# Antibody variants against a Dabb family protein

The target is a Dabb family protein from Kiritimatiellota: MIKHIVIWTMKEEATLEQKTEMKNRLEALDGKVSELRKIEVGIDDDSGTISLTSEFDSIDDLNAYQEHPDHQAVVGLVRTLVCSRIACDYTA

The starting antibody Fv, numbered sequentially along each chain, is: VH: EVQLQQSGAELARPGASVKLSCKASGYTRTPGPIQWVKQRPGQGLEWIGAIGISYGDARYIQNFKGKATLTADKSSSTAYMQLSSLASEDSAVYYCARIDFWDIMSKDDYWGQGTSVTVSS VL: DIVMTQSPASLSMAIGEKVTIRCITSTDIHDFINWYQQKPGEPPKLLISENYVRQPGVPSRFSSSGYGTDFVFTIENMLSEDVADYYCLQALDLPLTFGGGTKLEIK

Predicted complex (target, then binder):
């Protein structure tokens, strides 16, 4: 089991509507990407961050998820809203 | 370390086809699609297309549709580009690369050493 | 497709001078511009990613500025090792597109 955790720092100009769209589109990958076992996205408006928690069977499945066309489309939106990203991948 | 190793130089006749390879190694996390770039002697860089190794999904710039065909072999982590109906303007160095724009704070590029294709009668 | 118009096409500079290369885009690319250096017989080398991120080992005399559609790449205090071809690339949307390039030479 691979846990994939991401925290983004959001641009100051990112609106709650935009942050909510980002959350919804990331979570909509559930059921579209077969390698993605679980996904949850949280918005912490007080800190200006958004977090993603996700699970995969292997590092190869995580890599396939990141290459998936539906994920690539969501990354296009995410890139316009964020100023930094930290990721932590671990075996659970 | 991520490395992209390209196949050797090709000499071909007009109208023939060649198939170039790009083997990726050292990927542990976000490998990204393999991208192809053409450079004619003394000329600039032209982006051809990209292919995801896991799903084999290919994207092309319009000028290379029908000229280039991208495929991939997931088990060997190898991307391929076939160039068809070769003509003199296809004589160039062809790079494979990973220009990472799938990571939000992409900081890393990886480029192959290039493959020279010479089309001569 | 996003068109990248890079100028000048060639530039001769003396050592110690400031080099300025400009890239104009056909549509707003925010700050998603990369700058590359290419020496003869070598693949392109990424110098600056997404307008602000200088790659490891790239001296602070290299910089990029701008936003939206108008970007400027600068080399302060040119050195002989800076002789190369330079390219901008938009990294916002597929297909990725390069500028036409700038050949930088010593005067």
């Amino acid at each position: 089991m691979i846990k994939h955790i991401v925290i983004w720092t959001m641009k100051e100009e990112a609106t709650l509507e935009q942050k909510t769209e980002m959350k919804n589109r990331l979570e909509a990958l559930d059921g579209k990407v077969s390698e993605l076992r679980k996904i949850e996205v949280g918005i912490d408006d007080d800190s200006g961050t958004i977090s993603l928690t996700s699970e995969f069977d292997s590092i190869d499945d995580l890599n396939a998820y990141q290459e998936h066309p539906d994920h690539q489309a969501v990354v296009g939106l995410v890139r316009t809203l964020v100023c930094s990203r930290i990721a932590c991948d671990y075996t659970a | 370390e991520v490395q992209l190793q390209q196949s050797g130089a090709e000499l071909a006749r007009p109208g023939a086809s060649v198939k170039l390879s790009c083997k990726a190694s050292g990927y542990t996390r976000t490998p990204g699609p393999i991208q192809w770039v053409k450079q004619r002697p003394g000329q600039g860089l032209e982006w051809i297309g990209a292919i995801g190794i896991s799903y084999g999904d290919a994207r092309y710039i319009q000028n290379f549709k029908g000229k280039a065909t991208l495929t991939a072999d997931k088990s060997s982590s190898t991307a391929y580009m076939q160039l068809s109906s070769l003509a003199s303007e296809d004589s160039a160095v062809y790079y494979c690369a990973r220009i990472d724009f799938w990571d939000i704070m992409s900081k890393d590029d990886y480029w192959g050493q290039g493959t020279s294709v010479t089309v001569s009668s | 497709d996003i068109v990248m118009t890079q100028s000048p096409a060639s530039l001769s500079m003396a050592i110690g001078e400031k080099v300025t290369i400009r890239c104009i885009t056909s549509t707003d690319i925010h700050d998603f511009i990369n700058w590359y250096q290419q020496k003869p017989g070598e693949p392109p080398k990424l110098l600056i990613s997404e307008n602000y991120v200088r790659q490891p080992g790239v001296p602070s005399r290299f910089s990029s500025s701008g936003y939206g559609t108008d970007f400027v790449f600068t080399i302060e205090n040119m050195l002989s090792e800076d002789v190369a071809d330079y390219y901008c690339l938009q990294a916002l949307d597929l297909p990725l597109t390069f500028g036409g390039g700038t050949k930088l030479e010593i005067k």

All structures and binding outcomes here are computational predictions, and none has been measured.

## VH p.Pro33Phe and p.Ser54Tyr

Should VH p.Pro33Phe with p.Ser54Tyr be avoided? No, the pair boosts predicted binding and becomes the baseline. In CDR-H1, Phe33 rests against target Glu67 and Gln72, where proline had no steady contact. In CDR-H2, Tyr54 trades serine's side-chain hydrogen bond to target Glu67 for one to Asp60 and also reaches Asn63. Both rings plausibly cover more helical surface, though neither is tested alone.

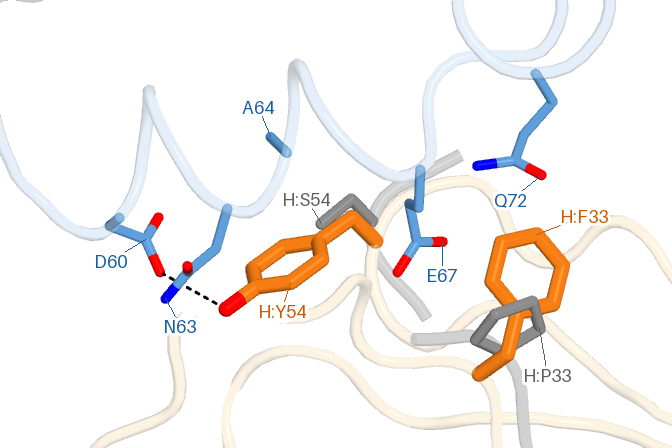
VH p.Pro33Phe and p.Ser54Tyr near target Asp60, Asn63, Glu67 and Gln72, with old side chains gray, new ones orange and target residues blue. The close-ups each come from a single predicted structure, whose polar contacts are dashed; the text counts only contacts that most of the models share.

## VH p.Ser106Ile

Compared with the baseline, does VH p.Ser106Ile improve binding? No, predicted binding is on a par, and the baseline stays. Neither residue at this CDR-H3 position touches the target steadily, so the added hydrophobic bulk apparently finds no partner.

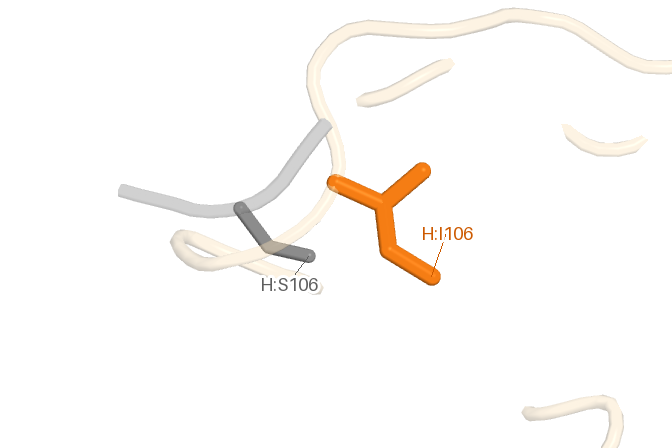
VH p.Ser106Ile, with no target residue close enough to draw.

## VH p.Gly32Lys, p.Phe101Glu and p.Met105Tyr

Are VH p.Gly32Lys, p.Phe101Glu and p.Met105Tyr together harmful or helpful? Neither, the prediction suggests, so they are dropped. The antibody shifts, and Lys32 reaches target Asn63 and Gln66, while Glu101 loses phenylalanine's hold on Arg79. Tyr105 lies against target Gly76 and Arg79, leaving methionine's site along Val82 to Arg85. Gains and losses may cancel.

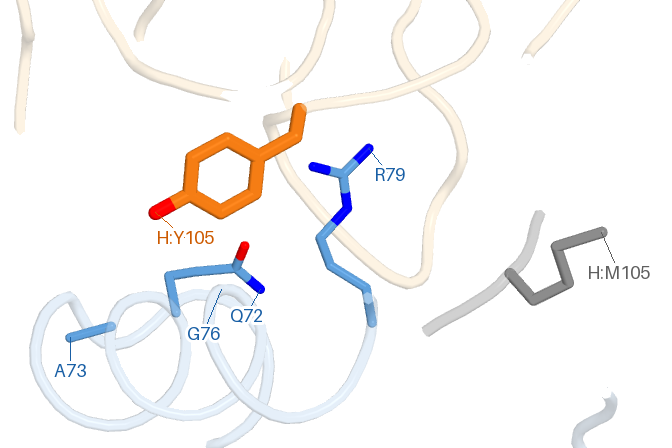
VH p.Met105Tyr near target Gly76 and Arg79, with the old binder laid onto the new pose.

## VH p.Gly52Lys and p.Gly56His, VL p.Phe32Gln

Would you agree that VH p.Gly52Lys and p.Gly56His with VL p.Phe32Gln make a better binder? No, the variant is predicted to bind far worse and is discarded. Both CDR-H2 glycines grazed target Glu67, and VL Phe32 lay against Arg79 and Thr80. No reliable binding arrangement emerges now, so crowding in CDR-H2 and loss of the ring are only possible causes.

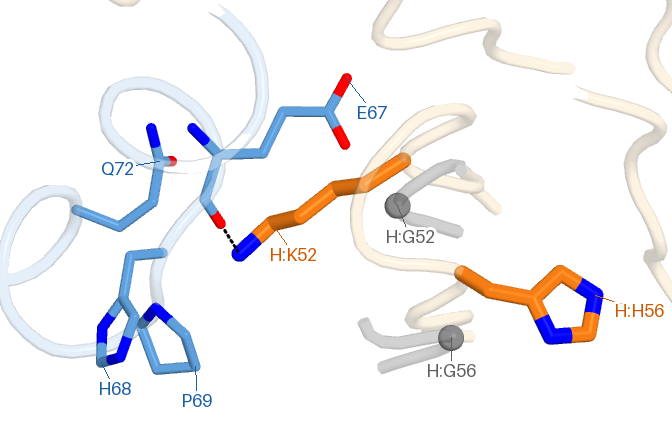
VH p.Gly52Lys and p.Gly56His near target Glu67, His68, Pro69 and Gln72.

## VL p.Leu94Gln

Should VL p.Leu94Gln be avoided? Not necessarily; it is predicted to be neutral, and the baseline stands. Neither the hydrophobic nor the polar residue at this CDR-L3 position engages the target steadily, although CDR-H3 loses some contacts.

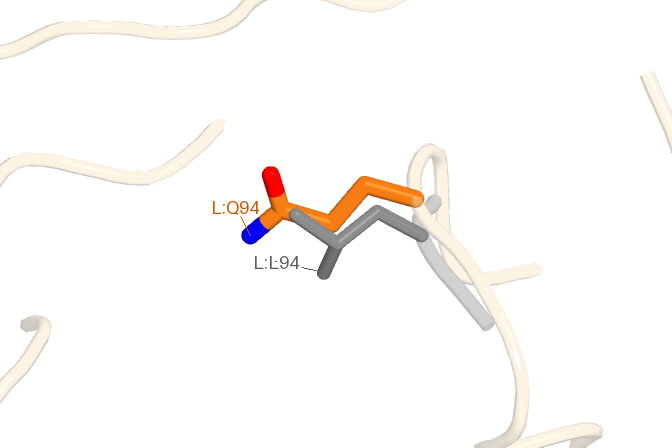
VL p.Leu94Gln, with no target residue within drawing range.

## VH p.Tyr27Asn, p.Pro31Ile and p.Gly56Thr

Do VH p.Tyr27Asn, p.Pro31Ile and p.Gly56Thr improve on the baseline? No, computed binding is comparable, so none is kept. Tyr27 had no steady contact, Pro31 leaned on target Gln66 and Glu67, and Gly56 brushed Glu67. No replacement holds a contact, suggesting that these peripheral interactions contribute little.

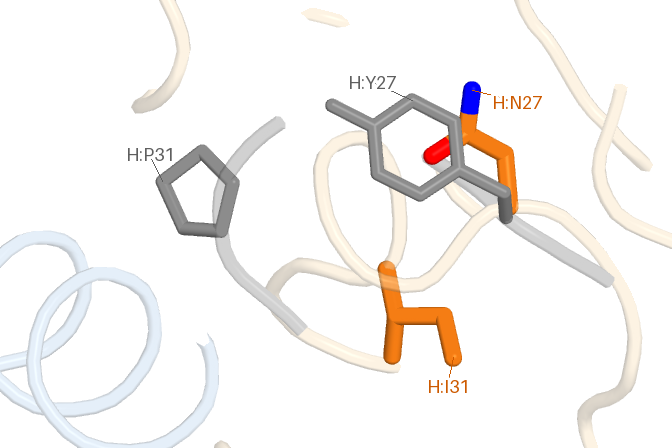
VH p.Tyr27Asn and p.Pro31Ile, with the old binder laid onto the new pose and no target residue nearby.

## VL p.His30Gln

Is VL p.His30Gln harmful or helpful? Neither, by prediction, and histidine stays. In CDR-L1, histidine only skims target Thr80, while glutamine skims both Thr80 and Lys11. Such glancing polar contacts probably matter little.

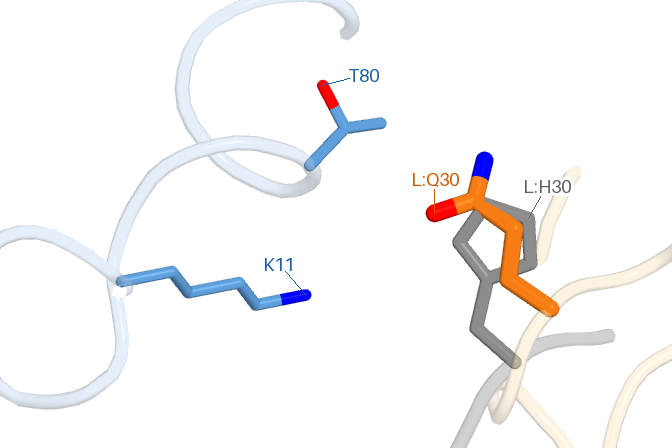
VL p.His30Gln beside target Lys11 and Thr80.

## VH p.Asp103Glu, VL p.Phe32Tyr and p.Ala91Phe

Suppose someone claims that VH p.Asp103Glu with VL p.Phe32Tyr and p.Ala91Phe beats the baseline. Do you agree? No, modelled binding is about equal, and the baseline holds. VH Glu103 preserves the salt bridge to target Arg85, and VL Phe91 the backbone hydrogen bond to Arg79. VL Tyr32 keeps the ring contacts and adds a hydrogen bond to target Arg79's backbone, while VH Tyr55 loses one to Glu35. The chemistry is largely conserved.

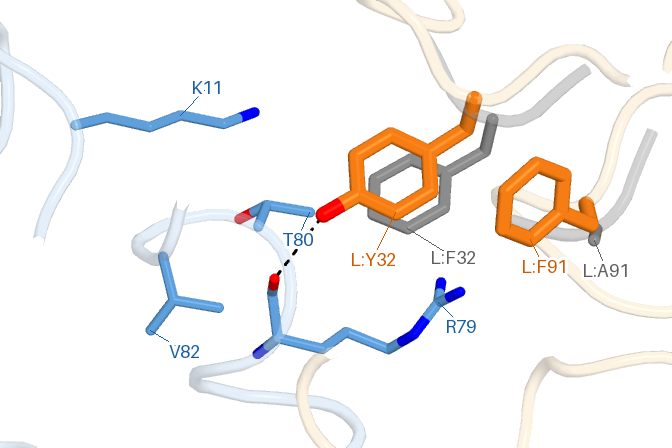
VL p.Phe32Tyr and p.Ala91Phe near target Lys11, Arg79, Thr80 and Val82.

## VH p.Asp109Glu

Should VH p.Asp109Glu be avoided? No, it raises predicted binding and enters the baseline. This CDR-H3 mutation lengthens an acidic side chain, yet neither form touches the target steadily. The contacts do not explain the gain.

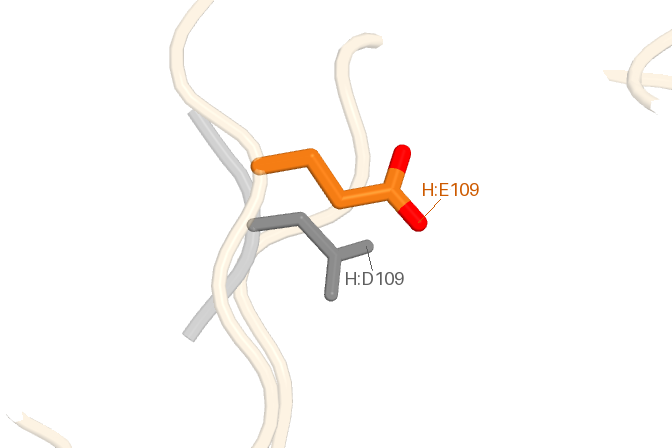
VH p.Asp109Glu, with no target residue close enough to show.

## VL p.His30Gln with VH Glu109 in place

Against this baseline, does VL p.His30Gln improve binding? No, predicted binding is again level, so it is not adopted. Both side chains rest against target Thr80, which seems to accept either polar neighbor.

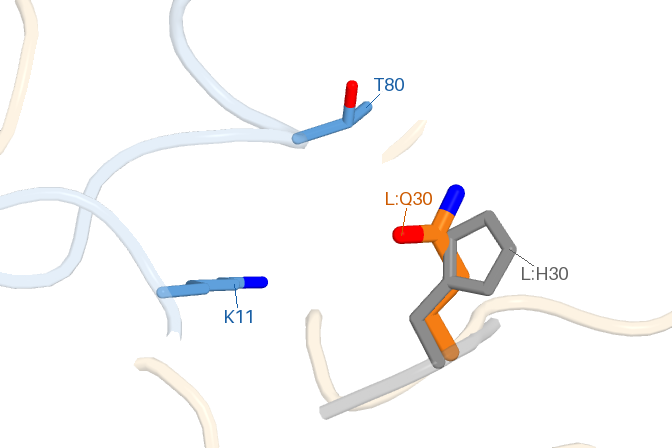
VL p.His30Gln next to target Lys11 and Thr80.

## VH p.Tyr55Ser, p.Trp102Phe and p.Met105Phe

Are VH p.Tyr55Ser, p.Trp102Phe and p.Met105Phe harmful or helpful? Helpful, according to the prediction, and all three join the baseline. Ser55 exchanges tyrosine's hydrogen bond to target Glu35 for one to Glu67, and Phe102 retains the backbone bond to Gln72.

Phe105 leaves methionine's site for a pocket between strand and helix, lined by target His4, Val6, Tyr65, Gln66 and His71. VH Asp100 also gains a salt bridge to target Arg85. Burying the ring is a plausible benefit, but this variant cannot separate the mutations.

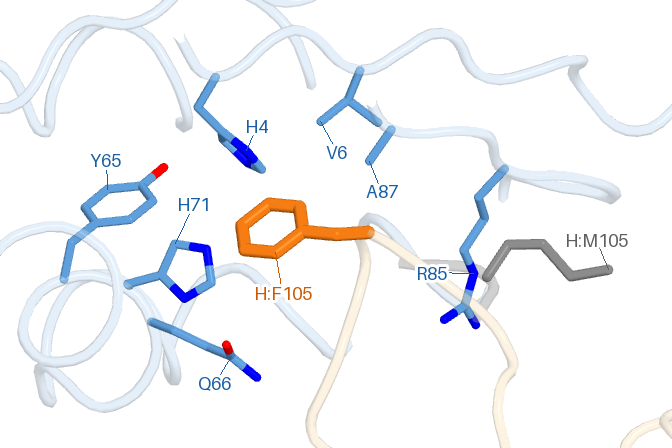
VH p.Met105Phe among target His4, Val6, Tyr65, Gln66 and His71, with the old binder laid onto the new pose.

## VH p.Asp100Leu and p.Ser106Ile

Is it fair to say that VH p.Asp100Leu with p.Ser106Ile binds better? No, predicted binding is worse, and the pair is dropped. Asp100 formed a salt bridge with target Arg85, and in this baseline Ser106 bonded to the same residue through its backbone. Neither hydrophobic replacement makes steady contact. Losing both polar links may unsettle CDR-H3, though either mutation could be responsible.

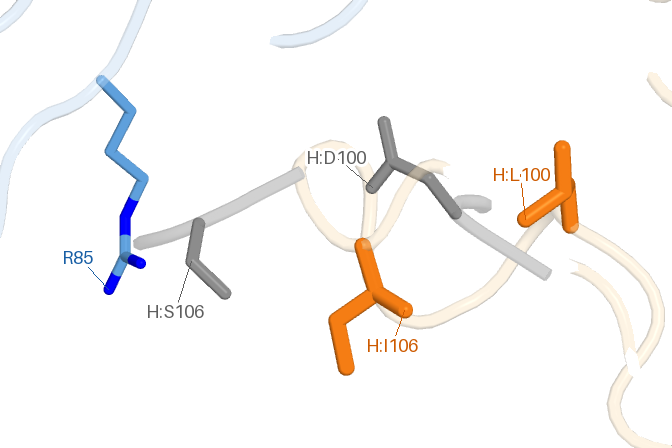
VH p.Asp100Leu and p.Ser106Ile beside target Arg85.

## VH p.Asp103Ser

Should VH p.Asp103Ser be avoided? Not necessarily; its computed effect is neutral, and aspartate stays. Aspartate's backbone hydrogen bond to target Arg85 gives way to faint contacts with Val75 and Arg79. The VH Asp100 salt bridge also disappears, so that bridge alone seems dispensable.

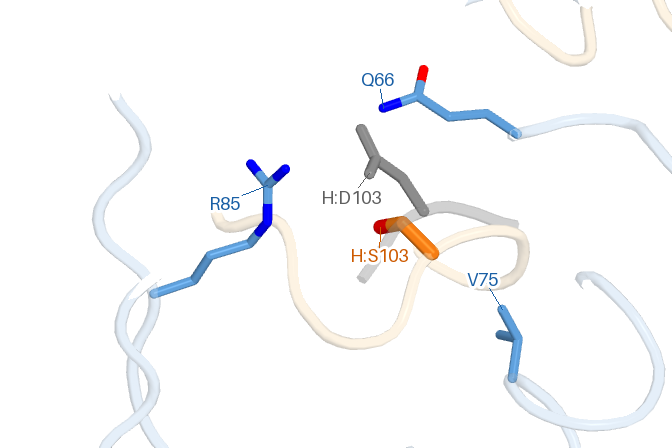
VH p.Asp103Ser near target Gln66, Val75 and Arg85.

## VH p.Phe33Lys and p.Phe102Ser

Compared with the baseline, do VH p.Phe33Lys and p.Phe102Ser improve binding? No, predicted binding declines, so both phenylalanines remain. Lys33 still meets target Glu67 and Gln72, but position 102's backbone bond moves from Gln72 to Arg79 as the antibody shifts. One or both rings may help seat the loops against the helices.

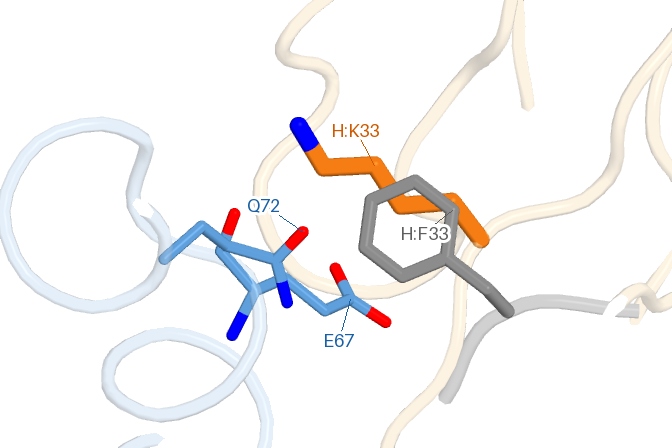
VH p.Phe33Lys beside target Glu67 and Gln72.

## VH p.Asp103Tyr

Is VH p.Asp103Tyr harmful or helpful? Neither, in the model, leaving the baseline unchanged. Like serine, tyrosine loses the backbone bond to target Arg85 and only brushes Val75 and Arg79. This position appears tolerant of both size and charge.

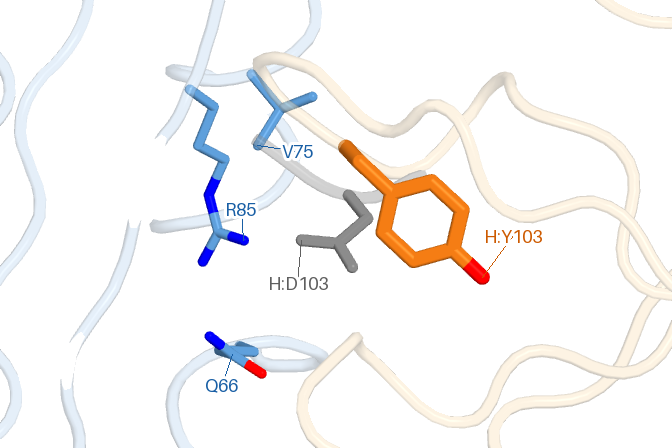
VH p.Asp103Tyr near target Gln66, Val75 and Arg85.

## VH p.Phe101Leu

Would you agree that VH p.Phe101Leu makes a better binder? No, predicted binding is far worse, and phenylalanine stays. Leucine keeps the backbone bond to target Arg79 but loses the side-chain packing. The antibody shifts, and CDR-H3 loses links to target Gln72 and Arg85. A flat ring against arginine may brace this loop arrangement, although p.Phe101Glu was tolerated alongside other mutations in an earlier baseline.

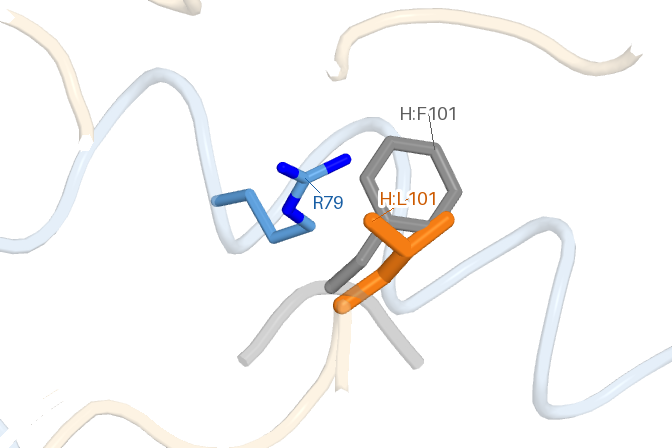
VH p.Phe101Leu beside target Arg79.

## VH p.Phe105Tyr

Should VH p.Phe105Tyr be avoided? No, it boosts predicted binding and is carried into the baseline. Tyrosine keeps phenylalanine's pocket contacts, also reaches target Trp8 and Leu52, and hydrogen-bonds to Tyr65 and His71. Its hydroxyl seems to suit the pocket's polar groups. The earlier Tyr105 variant placed the ring outside this pocket, so the benefit probably depends on the surrounding residues.

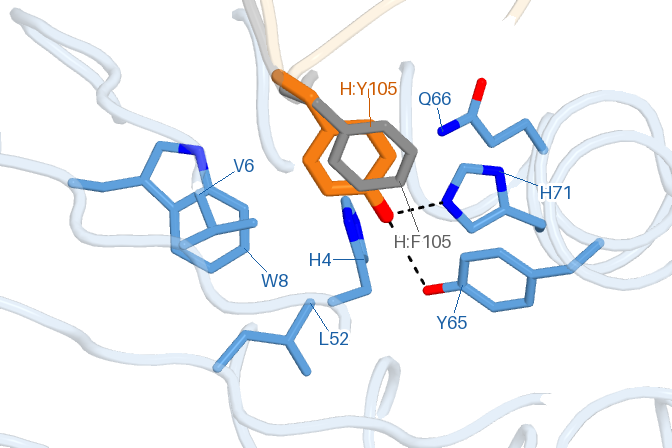
VH p.Phe105Tyr among target His4, Val6, Trp8, Leu52, Tyr65, Gln66 and His71.

## VH p.Tyr105Ile

Does VH p.Tyr105Ile improve on the baseline? No, predicted binding falls sharply, and tyrosine is retained. Isoleucine abandons the pocket and its hydrogen bonds to lie along target Val82 to Arg85, as methionine did. Neighboring links to target Trp8 and Arg85 also vanish. A short, branched side chain apparently cannot replace the ring as an anchor.

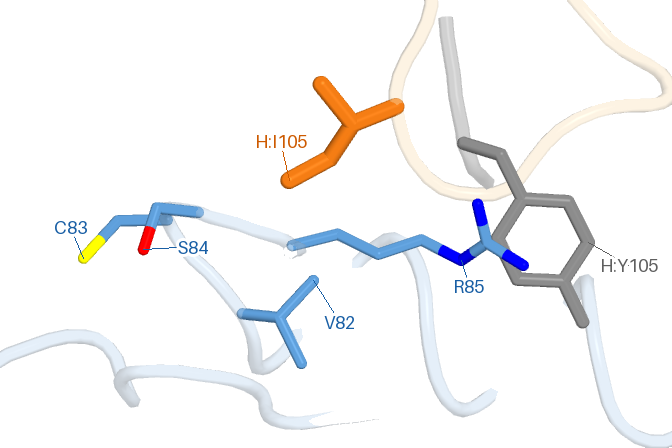
VH p.Tyr105Ile along target Val82 to Arg85, with the old binder laid onto the new pose.

## What does this target want from a binder?

The best design carries VH p.Pro33Phe, p.Ser54Tyr, p.Tyr55Ser, p.Trp102Phe, p.Met105Tyr and p.Asp109Glu, and is predicted to bind far better than the start: VH: EVQLQQSGAELARPGASVKLSCKASGYTRTPGFIQWVKQRPGQGLEWIGAIGIYSGDARYIQNFKGKATLTADKSSSTAYMQLSSLASEDSAVYYCARIDFFDIYSKDEYWGQGTSVTVSS VL: DIVMTQSPASLSMAIGEKVTIRCITSTDIHDFINWYQQKPGEPPKLLISENYVRQPGVPSRFSSSGYGTDFVFTIENMLSEDVADYYCLQALDLPLTFGGGTKLEIK

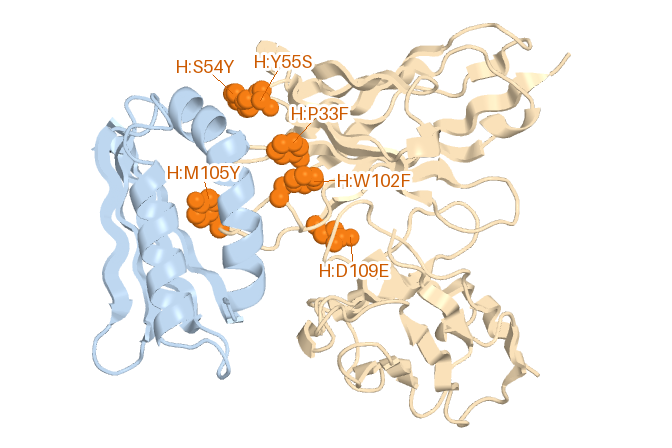
The final complex, with the target pale blue, the binder pale orange and side chains that differ from the start as orange spheres.

The predictions favor an aromatic anchor at VH 105, preferably tyrosine, in the pocket containing target Trp8, Tyr65 and His71. Beside it, VH Ile104 supplies hydrophobic contact with target Trp8, Val75 and Val78, while VH Phe101 sets a ring against Arg79. VH Asp100 and Ser106 provide polar links to target Arg85.

Along the target's helices, the models favor rings at VH 33, 54 and 102 and serine at VH 55, meeting Asp60, Asn63, Glu67 and Gln72, though these were tested only in combinations. They also prefer VH Glu109, for unclear reasons. VH 103, VL 30 and VL 94 tolerate the substitutions tried.

The predictions argue most clearly against leucine at VH 101 and isoleucine at VH 105. They also disfavor making VH 100 and 106 both hydrophobic, removing the rings at VH 33 and 102 together, or combining bulky residues at VH 52 and 56 with loss of the VL 32 ring.